Antibody changes at one face of a glyoxalase-family protein

The target is a glyoxalase/bleomycin resistance protein/dioxygenase from Pseudomonadota, and the binder is an antibody Fv with a heavy and a light chain, each numbered sequentially from its first residue.

Target sequence: MKYSVSIDVPDLAKGIAFYTDVFGVQEVARPIDVYAVLRGSGGQAFGIIQKPEGSEPAPETDDRRHYTRHWTPVHMDIEVDDFDATLDRLTAAGGTVEQVFDMENRPKTAFCADPFGNGFCLMETRD

Starting binder sequence: VH: EVQLLESGGGLVQPGGSLRLSCAASGFTFSNYLTSWVRQAPGKGLEWVSAIFHDGIHKYYADSVKGRFTISRDNSKNTLYLQMNSLRAEDTAVYYCAKGHLLLADYNFWGQGTLVTVSS VL: DIQMTQSPSSLSASVGDRVTITCRASQSINDALNWYQQKPGKAPKLLIYAASNLQSGVPSRFSGSGSGTDFTLTISSLQPEDFATYYCQQYYRVPFTFGQGTKVEIK

Predicted starting complex, target first:
Amino acid sequence: MKYSVSIDVPDLAKGIAFYTDVFGVQEVARPIDVYAVLRGSGGQAFGIIQKPEGSEPAPETDDRRHYTRHWTPVHMDIEVDDFDATLDRLTAAGGTVEQVFDMENRPKTAFCADPFGNGFCLMETRD
Amino acid sequence: EVQLLESGGGLVQPGGSLRLSCAASGFTFSNYLTSWVRQAPGKGLEWVSAIFHDGIHKYYADSVKGRFTISRDNSKNTLYLQMNSLRAEDTAVYYCAKGHLLLADYNFWGQGTLVTVSS
Amino acid sequence: DIQMTQSPSSLSASVGDRVTITCRASQSINDALNWYQQKPGKAPKLLIYAASNLQSGVPSRFSGSGSGTDFTLTISSLQPEDFATYYCQQYYRVPFTFGQGTKVEIK
């Protein structure tokens, strides 16, 4: 079984810029003008897909895409070497830090969102 | 099992039109970028066109722009290529193909349908 | 558009030979490069994707290498069923162009 992760954004250039500025991921392909493939330092690839605000996510539904903060029962866990610097870049790039968990003798974690309303967890790598 | 089946090829005079179809089964068609690739007799492979899974974003080789139109009907799991203003150099076997999801790493191909453009 | 140039255009080889085919892109495509095998009258078959990843069901005598602009397909010990035409193709950016092909023939 193989899988991939795709992140819907309203603007492809802004989506790429956020993930590259915050996490240092590399654009490894842009097959078409609304889809890019990014890869992290650990070799994991994920996609950024441009989908317009208000567009239909599926046939025969009243749901529409909205790029405000929303909750879904799925999220990414993103592990980084420099947690504090990454949070600073995240905030500077228009992301949101919702809660930080800084427990003694444990790697730090934070609940975060990208500027497009997609939630994820930031996790500190233990050295 | 994944299957792609082209149809609609045949003999046509220059300036004529044909519509190719590709019936898809064995995968969730609506999740995939799908493409047409052609091969003239005795020649190499030539990418012709692709359509994003949304049915809206469409891309063409320069050699066919303005003459060919790709489309898809996700409710019928079918890919189409409308070919207008056909020329002798359009003579080829036309394959439909798909890769992994939205990528053009074509791991499944149809058997091809022959289009012959001849006076 | 990204042009893909294969070398050689054809070659003759014997069963058991090591065969190397090269492909050059006109600009960097990172690792977004496929290799296909095609036998007469048949559709192409994907051998290698992302420059070096072996497609399911493809024998391990096939391998791919390279990144950026220069790529290589290697057949470590040529078998009778490997006499075919081989194509590289970039999928980095539309149009998803193919190389002109390399025909591998019996010596």

All structures and outcomes here were computed, not measured: each effect was inferred by comparing how a structure prediction model scored the interface before and after a change.

The first mutant carried light N30L/D31W, two neighbouring changes in CDR-L1. The interface with the target after N30L/D31W was plausibly much less stable, so the starting design stayed the best. Light N30 had made a side-chain H-bond to the backbone of the target's V28, and light D31 a salt bridge with the target's R39. Leucine cannot form that H-bond and tryptophan carries no charge to pair with arginine, which probably explains much of the loss. The model could not place the mutant with confidence, and the two changes cannot be separated.

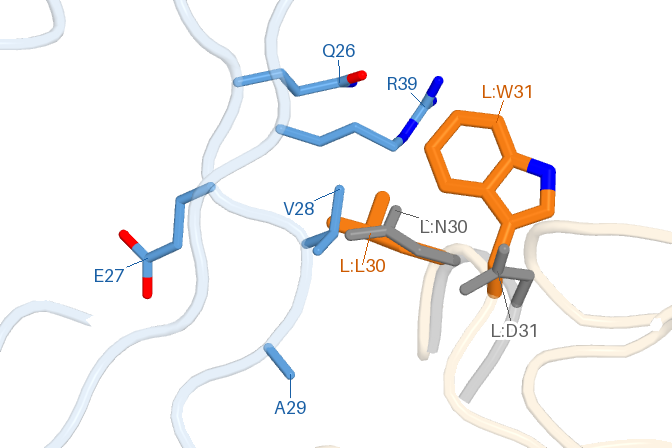
Light N30L/D31W near the target's Q26, E27, V28, A29 and R39, with the old side chains in gray, the new ones in orange and the target in blue. Each close-up shows one of several predicted models, with close polar atoms joined by dashes; the description keeps to bonds found in a majority of the models.

The next mutant carried heavy S30R, in CDR-H1. Carrying S30R, the binder was predicted to form an interaction with the target that was stronger than that of the starting design, and it became the best design so far. Heavy S30 had made no steady contact with the target. Arginine, much longer, packed against the target's P59. The extra reach may have helped, but one contact at the edge of an interface is thin evidence for the whole gain.

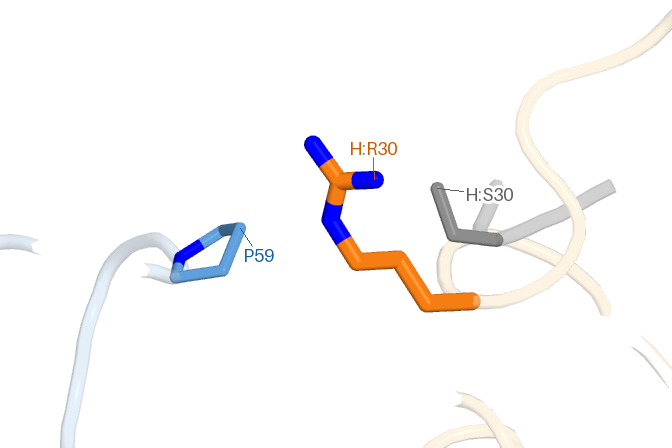
Heavy S30R near the target's P59.

Heavy R30Y/Y59W came next, one change in CDR-H1 and one in CDR-H2. Binding after R30Y/Y59W was predicted to be much weaker, and the mutant was dropped. Heavy R30 had packed on the target's P59, while heavy Y59 had packed on the target's I32 and H-bonded to its D33. Tryptophan is bulkier than tyrosine and lacks its hydroxyl, so the contact with D33 may have suffered. The mutant's pose was too uncertain to confirm this, or to say which change did the harm.

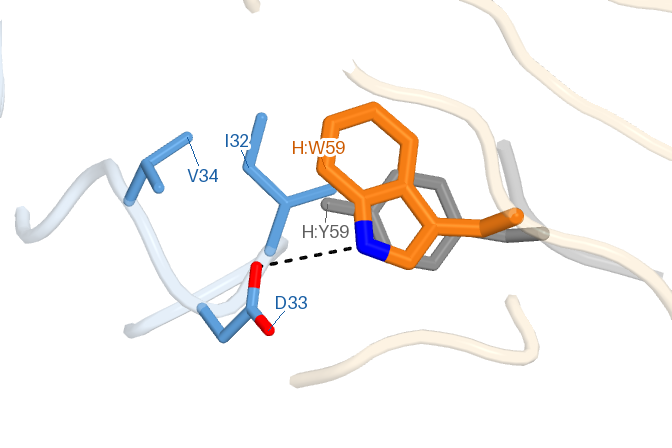
Heavy Y59W near the target's I32, D33 and V34.

The following mutant paired heavy F52L, in CDR-H2, with light D31Y, in CDR-L1. The interface with the target after F52L/D31Y was plausibly much less stable, and the best design so far did not change. Heavy F52 had packed on the target's I32, V34 and I49, and light D31 had held its salt bridge with the target's R39. Leucine is smaller than phenylalanine but still greasy, whereas tyrosine cannot replace a negative charge. The lost charge pair is therefore a reasonable suspect, though again the pose was unreliable.

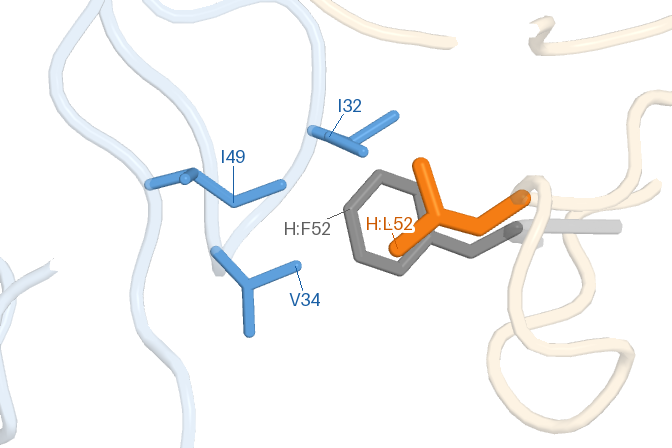
Heavy F52L near the target's I32, V34 and I49.

Heavy F52L was then tried alone. Carrying F52L, the binder was predicted to form an interaction with the target that roughly matched that of the best design so far, which was kept. Leucine held on to the target's I32 but lost V34 and I49. Meanwhile heavy L33, in CDR-H1, began to pack on I32. That new greasy contact may have made up for some of what the smaller side chain gave away. The result also suggests that F52L alone did not cause the large loss in the previous mutant.

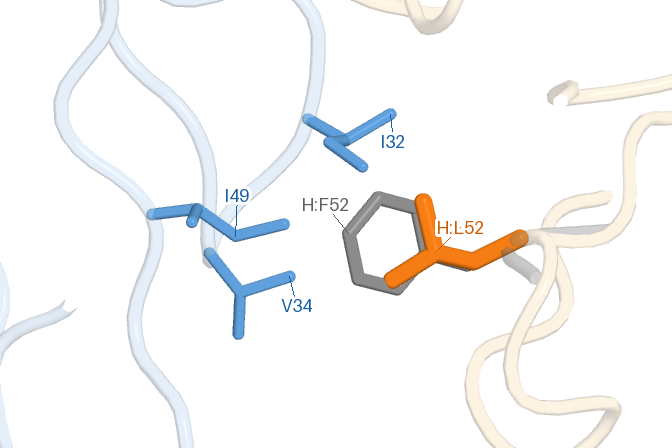
Heavy F52L, tried alone, near the target's I32, V34 and I49.

The same heavy F52L was next combined with light F96L, in CDR-L3. Binding after F52L/F96L was predicted to be weaker, and the mutant was not carried forward. At heavy 52 the picture repeated: I32 kept, V34 and I49 lost, heavy L33 joining in. At light 96, phenylalanine had packed on the target's P31, while leucine made only slight contact with it. Since F52L alone had been about neutral, the loss of the aromatic ring against P31 is the likelier cause, unless the two changes act jointly.

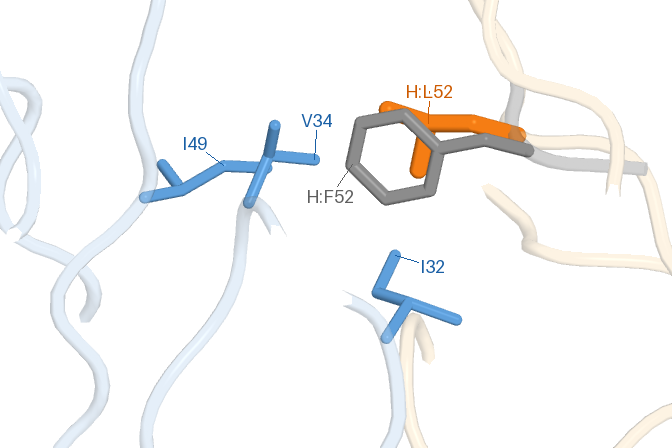
Heavy F52L, here combined with light F96L, near the target's I32, V34 and I49.

Light Y91W, also in CDR-L3, came next. The interface with the target after Y91W was plausibly more stable, and this mutant became the best design so far. Light Y91 had only grazed the target's P31, and tryptophan packed on it properly. A larger aromatic surface suits proline, whose ring is nonpolar and exposed to such stacking, so the better cover of P31 is a sensible explanation.

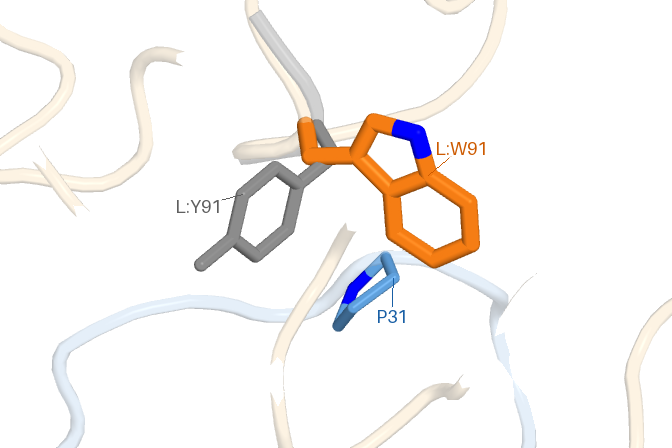
Light Y91W near the target's P31.

Light N30Q tested CDR-L1 with a single, mild change. Carrying N30Q, the binder was predicted to form an interaction with the target that was weaker than that of the best design so far, which stayed in place. Light N30 had both H-bonded to the backbone of the target's V28 and packed on that residue. Glutamine kept the packing but lost the H-bond. It has the same amide group on a side chain one carbon longer, so the length of asparagine probably matters here as well as its polarity.

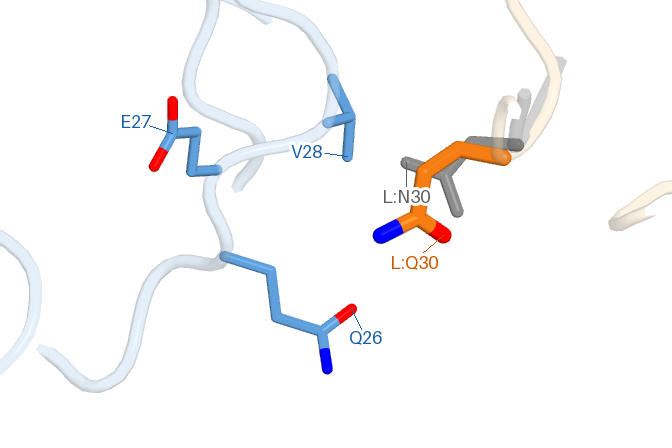
Light N30Q near the target's Q26, E27 and V28.

Heavy R30G/light N30G removed both side chains at once, one in CDR-H1 and one in CDR-L1. Binding after R30G/N30G was predicted to be weaker, and the mutant was set aside. Heavy R30 lost its packing on the target's P59, and light N30 lost both its H-bond and its packing at V28. Heavy N31 gained a contact with the target's Y35, evidently not enough to compensate. Glycine has no side chain to offer at either place, and the losses cannot be divided between the two.

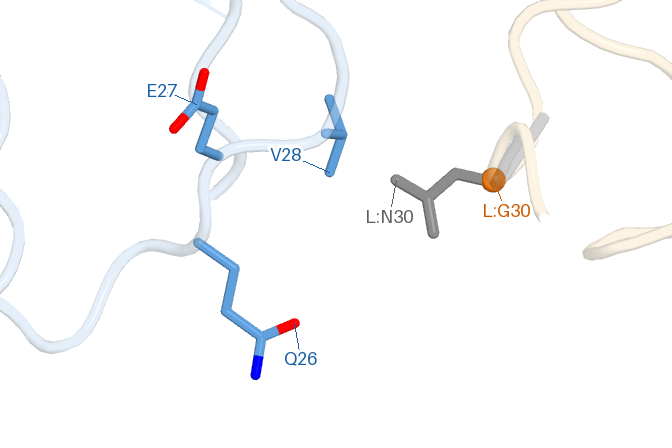
Light N30G near the target's Q26, E27 and V28.

Light Y92N/F96W made two changes in CDR-L3. The interface with the target after Y92N/F96W was plausibly much less stable, so the best design so far stood. Light Y92 had packed on the target's V28 and A29, with its backbone H-bonded to the backbone of R30. Asparagine kept the backbone H-bond and added a side-chain one to the backbone of V28, but the packing went. Light W96 still packed on P31, and added I32 and an H-bond to the backbone of P31. The likeliest cost is the lost aromatic surface at light 92, although these changes were made together.

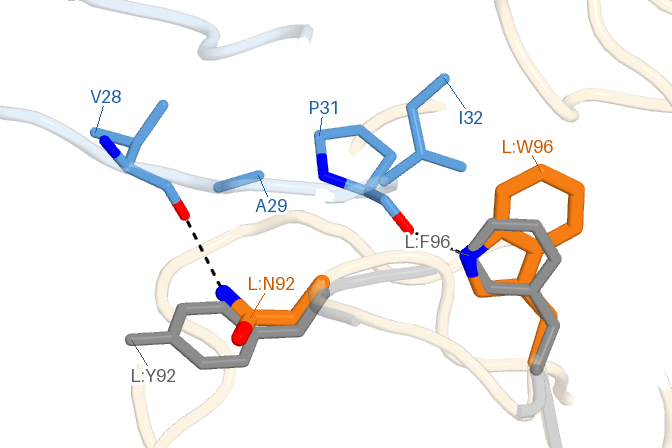
Light Y92N/F96W near the target's V28, A29, P31 and I32.

Heavy L102W placed a much bigger side chain in CDR-H3. Carrying L102W, the binder was predicted to form an interaction with the target that was much weaker than that of the best design so far, and it was rejected. Heavy L102 had packed on the target's S4, A45 and F46. Tryptophan packed on Y35 and I49 instead, while light W91 picked up V37. Tryptophan was probably too large for the place leucine had filled, so that new contacts came at the expense of the old ones.

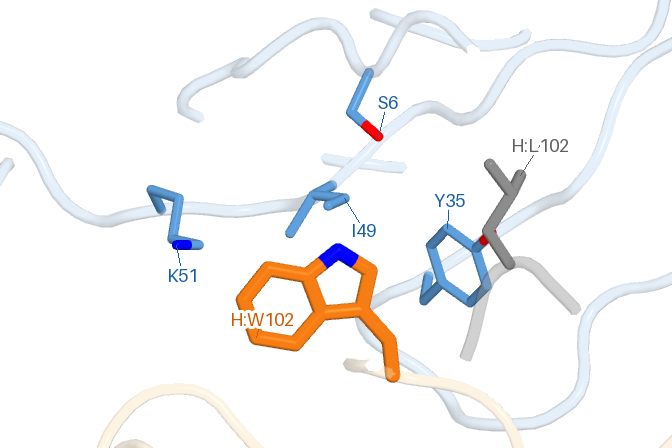
Heavy L102W near the target's S6, Y35, I49 and K51, with the old binder laid onto the new pose.

Heavy R30F returned to CDR-H1. Binding after R30F was predicted to be about the same, and the best design so far was kept. Heavy R30 had packed on the target's P59, whereas phenylalanine made no steady contact at all. Losing that contact without a clear penalty suggests that P59 was never worth much, and the contacts do not show why the arginine had helped earlier.

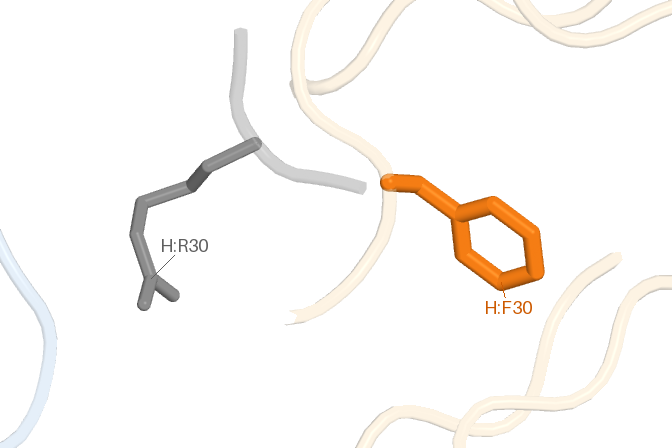
Heavy R30F, with the old binder laid onto the new pose and no target residue close enough to be drawn.

Heavy D54Y/light Y92R joined a change in CDR-H2 to one in CDR-L3. The interface with the target after D54Y/Y92R was plausibly less stable, and nothing was carried forward. Heavy D54 had only brushed the target's K51, and tyrosine merely skimmed P57, A58 and P59. Light R92 gained a salt bridge with the target's E27 and kept A29 and the backbone H-bond with R30, but lost V28. Elsewhere, heavy F52 let go of V34 and heavy H53 lost its H-bond to K51. The new charge pair apparently did not cover these losses, whichever change caused them.

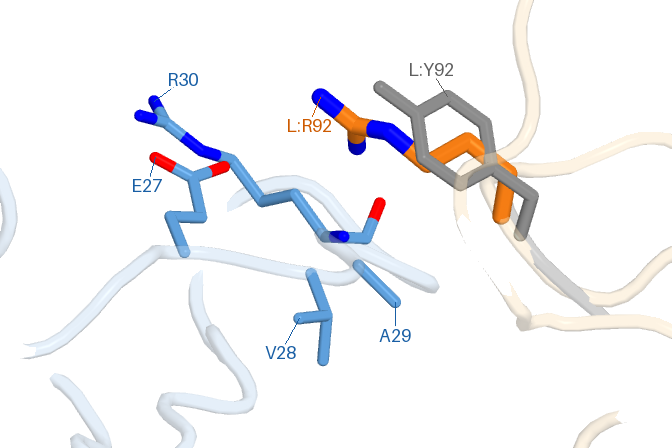
Light Y92R near the target's E27, V28, A29 and R30.

Heavy L101Y/light N30D paired CDR-H3 with CDR-L1. Carrying L101Y/N30D, the binder was predicted to form an interaction with the target that was much weaker than that of the best design so far, which remained. Heavy L101 had packed on the target's P31, I32 and Y35, and light N30 had H-bonded to the backbone of V28 and packed on it. Tyrosine is larger and more polar than leucine, and aspartate brings a charge where asparagine had none. Either could have hurt, and the uncertain pose does not settle it.

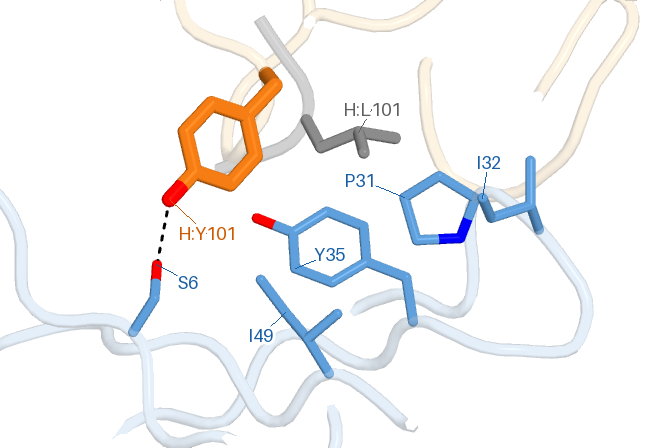
Heavy L101Y near the target's S6, P31, I32, Y35 and I49.

Heavy L101E/light F96P touched CDR-H3 and CDR-L3. Binding after L101E/F96P was predicted to be much weaker, and the mutant was discarded. Heavy L101 had packed on the target's P31, I32 and Y35, and light F96 on P31. Glutamate puts a charge among largely greasy neighbours, and proline has no aromatic ring, so both changes plausibly cost packing. With no trustworthy pose, their shares cannot be told apart.

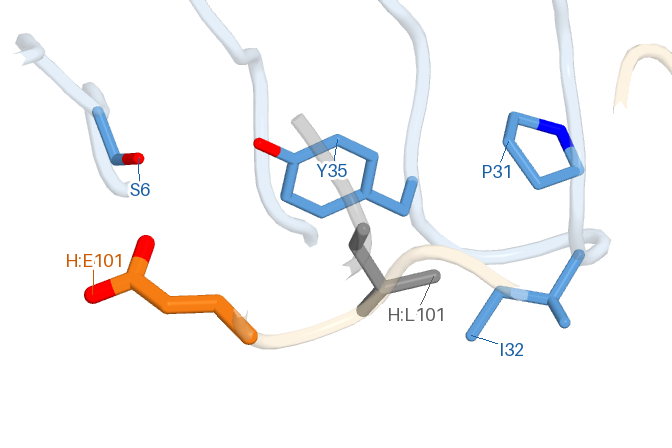
Heavy L101E near the target's S6, P31, I32 and Y35, with the mutant laid onto the earlier design's pose.

Heavy F29Y/Y32T changed two CDR-H1 residues. The interface with the target after F29Y/Y32T was plausibly more stable, and the mutant became the best design so far. Neither position touched the target steadily, before or after. The differences lay elsewhere: heavy L103 packed on the target's S4 and heavy D105 formed a salt bridge with its K2, while light W91 lost P31. The gain may therefore be indirect, through a small shift of the heavy chain, but the contacts do not prove it.

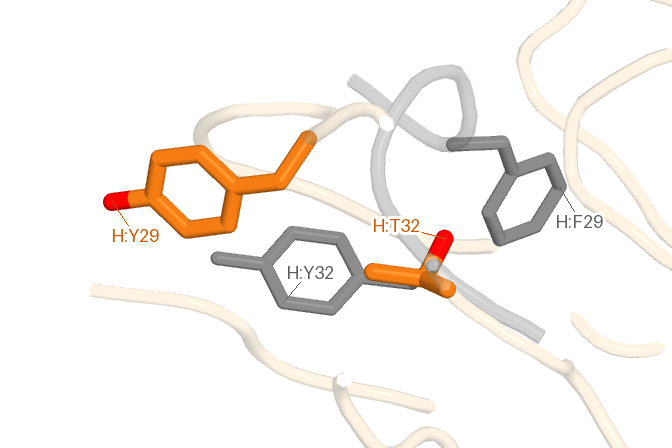
Heavy F29Y/Y32T, with the old binder laid onto the new pose and no target residue close enough to be drawn.

Light F96W was finally tried without a partner. Carrying F96W, the binder was predicted to form an interaction with the target that was weaker than that of the best design so far. Tryptophan kept P31 and added I32 and an H-bond to the backbone of P31, and light W91 packed on P31 again. However, heavy L102 lost V37, heavy L103 lost S4 and heavy D105 lost its salt bridge with K2. The bulkier ring may have improved its own corner while disturbing the heavy chain's.

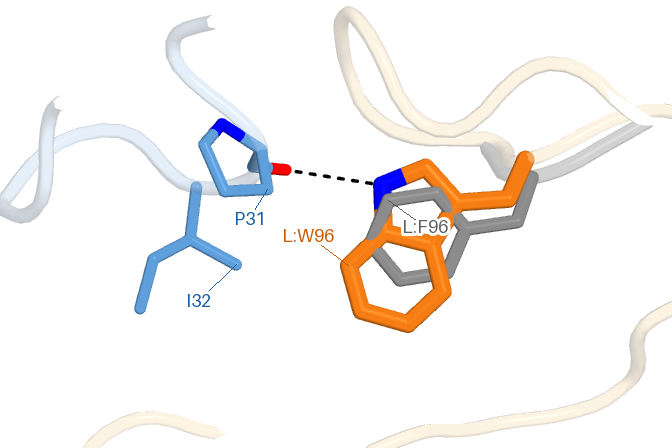
Light F96W near the target's P31 and I32.

The best design overall was therefore the one carrying heavy F29Y/S30R/Y32T and light Y91W. Its binding was predicted to be much stronger than that of the starting design, with moderate confidence in the modelled interface.

Final binder sequence: VH: EVQLLESGGGLVQPGGSLRLSCAASGFTYRNTLTSWVRQAPGKGLEWVSAIFHDGIHKYYADSVKGRFTISRDNSKNTLYLQMNSLRAEDTAVYYCAKGHLLLADYNFWGQGTLVTVSS VL: DIQMTQSPSSLSASVGDRVTITCRASQSINDALNWYQQKPGKAPKLLIYAASNLQSGVPSRFSGSGSGTDFTLTISSLQPEDFATYYCQQWYRVPFTFGQGTKVEIK

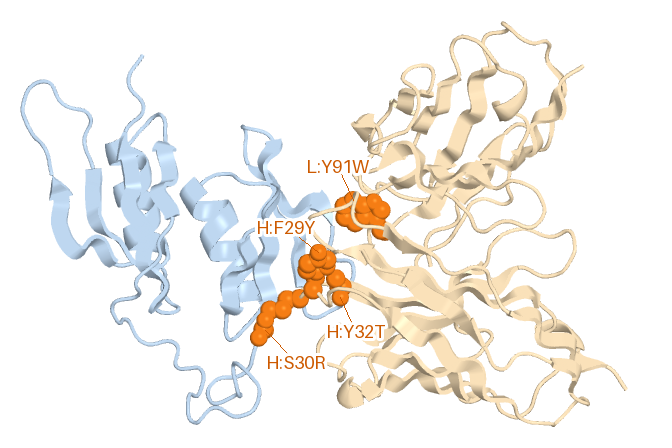
The whole final complex, with the target in pale blue, the binder in pale orange and the side chains that differ from the start as orange spheres.

What does this target want from a binder? On the light chain, the predictions favor asparagine at 30, short and polar, to reach the backbone of the target's V28; even glutamine was expected to bind less well. They favor keeping the negative charge of D31 opposite R39, though both replacements there came with a partner. In CDR-L3 they favor aromatic side chains along V28 to P31: tryptophan at 91, tyrosine at 92 and phenylalanine at 96, where tryptophan was too much and leucine, in a pair, seemed too little.

On the heavy chain, they favor leucine at 102, against S4, A45 and F46, and warn against tryptophan there. Leucine at 101 looks equally suited to P31 and Y35, but its polar replacements were only tried in pairs. Position 52 needs a greasy side chain and tolerates leucine or phenylalanine. Y59, with its ring on I32 and its H-bond to D33, is best left alone, with the same caution about pairs. Position 30 accepts arginine or phenylalanine, so its exact contact matters little. Finally, a new contact is no guarantee of a better prediction: several mutants gained one locally and lost more elsewhere.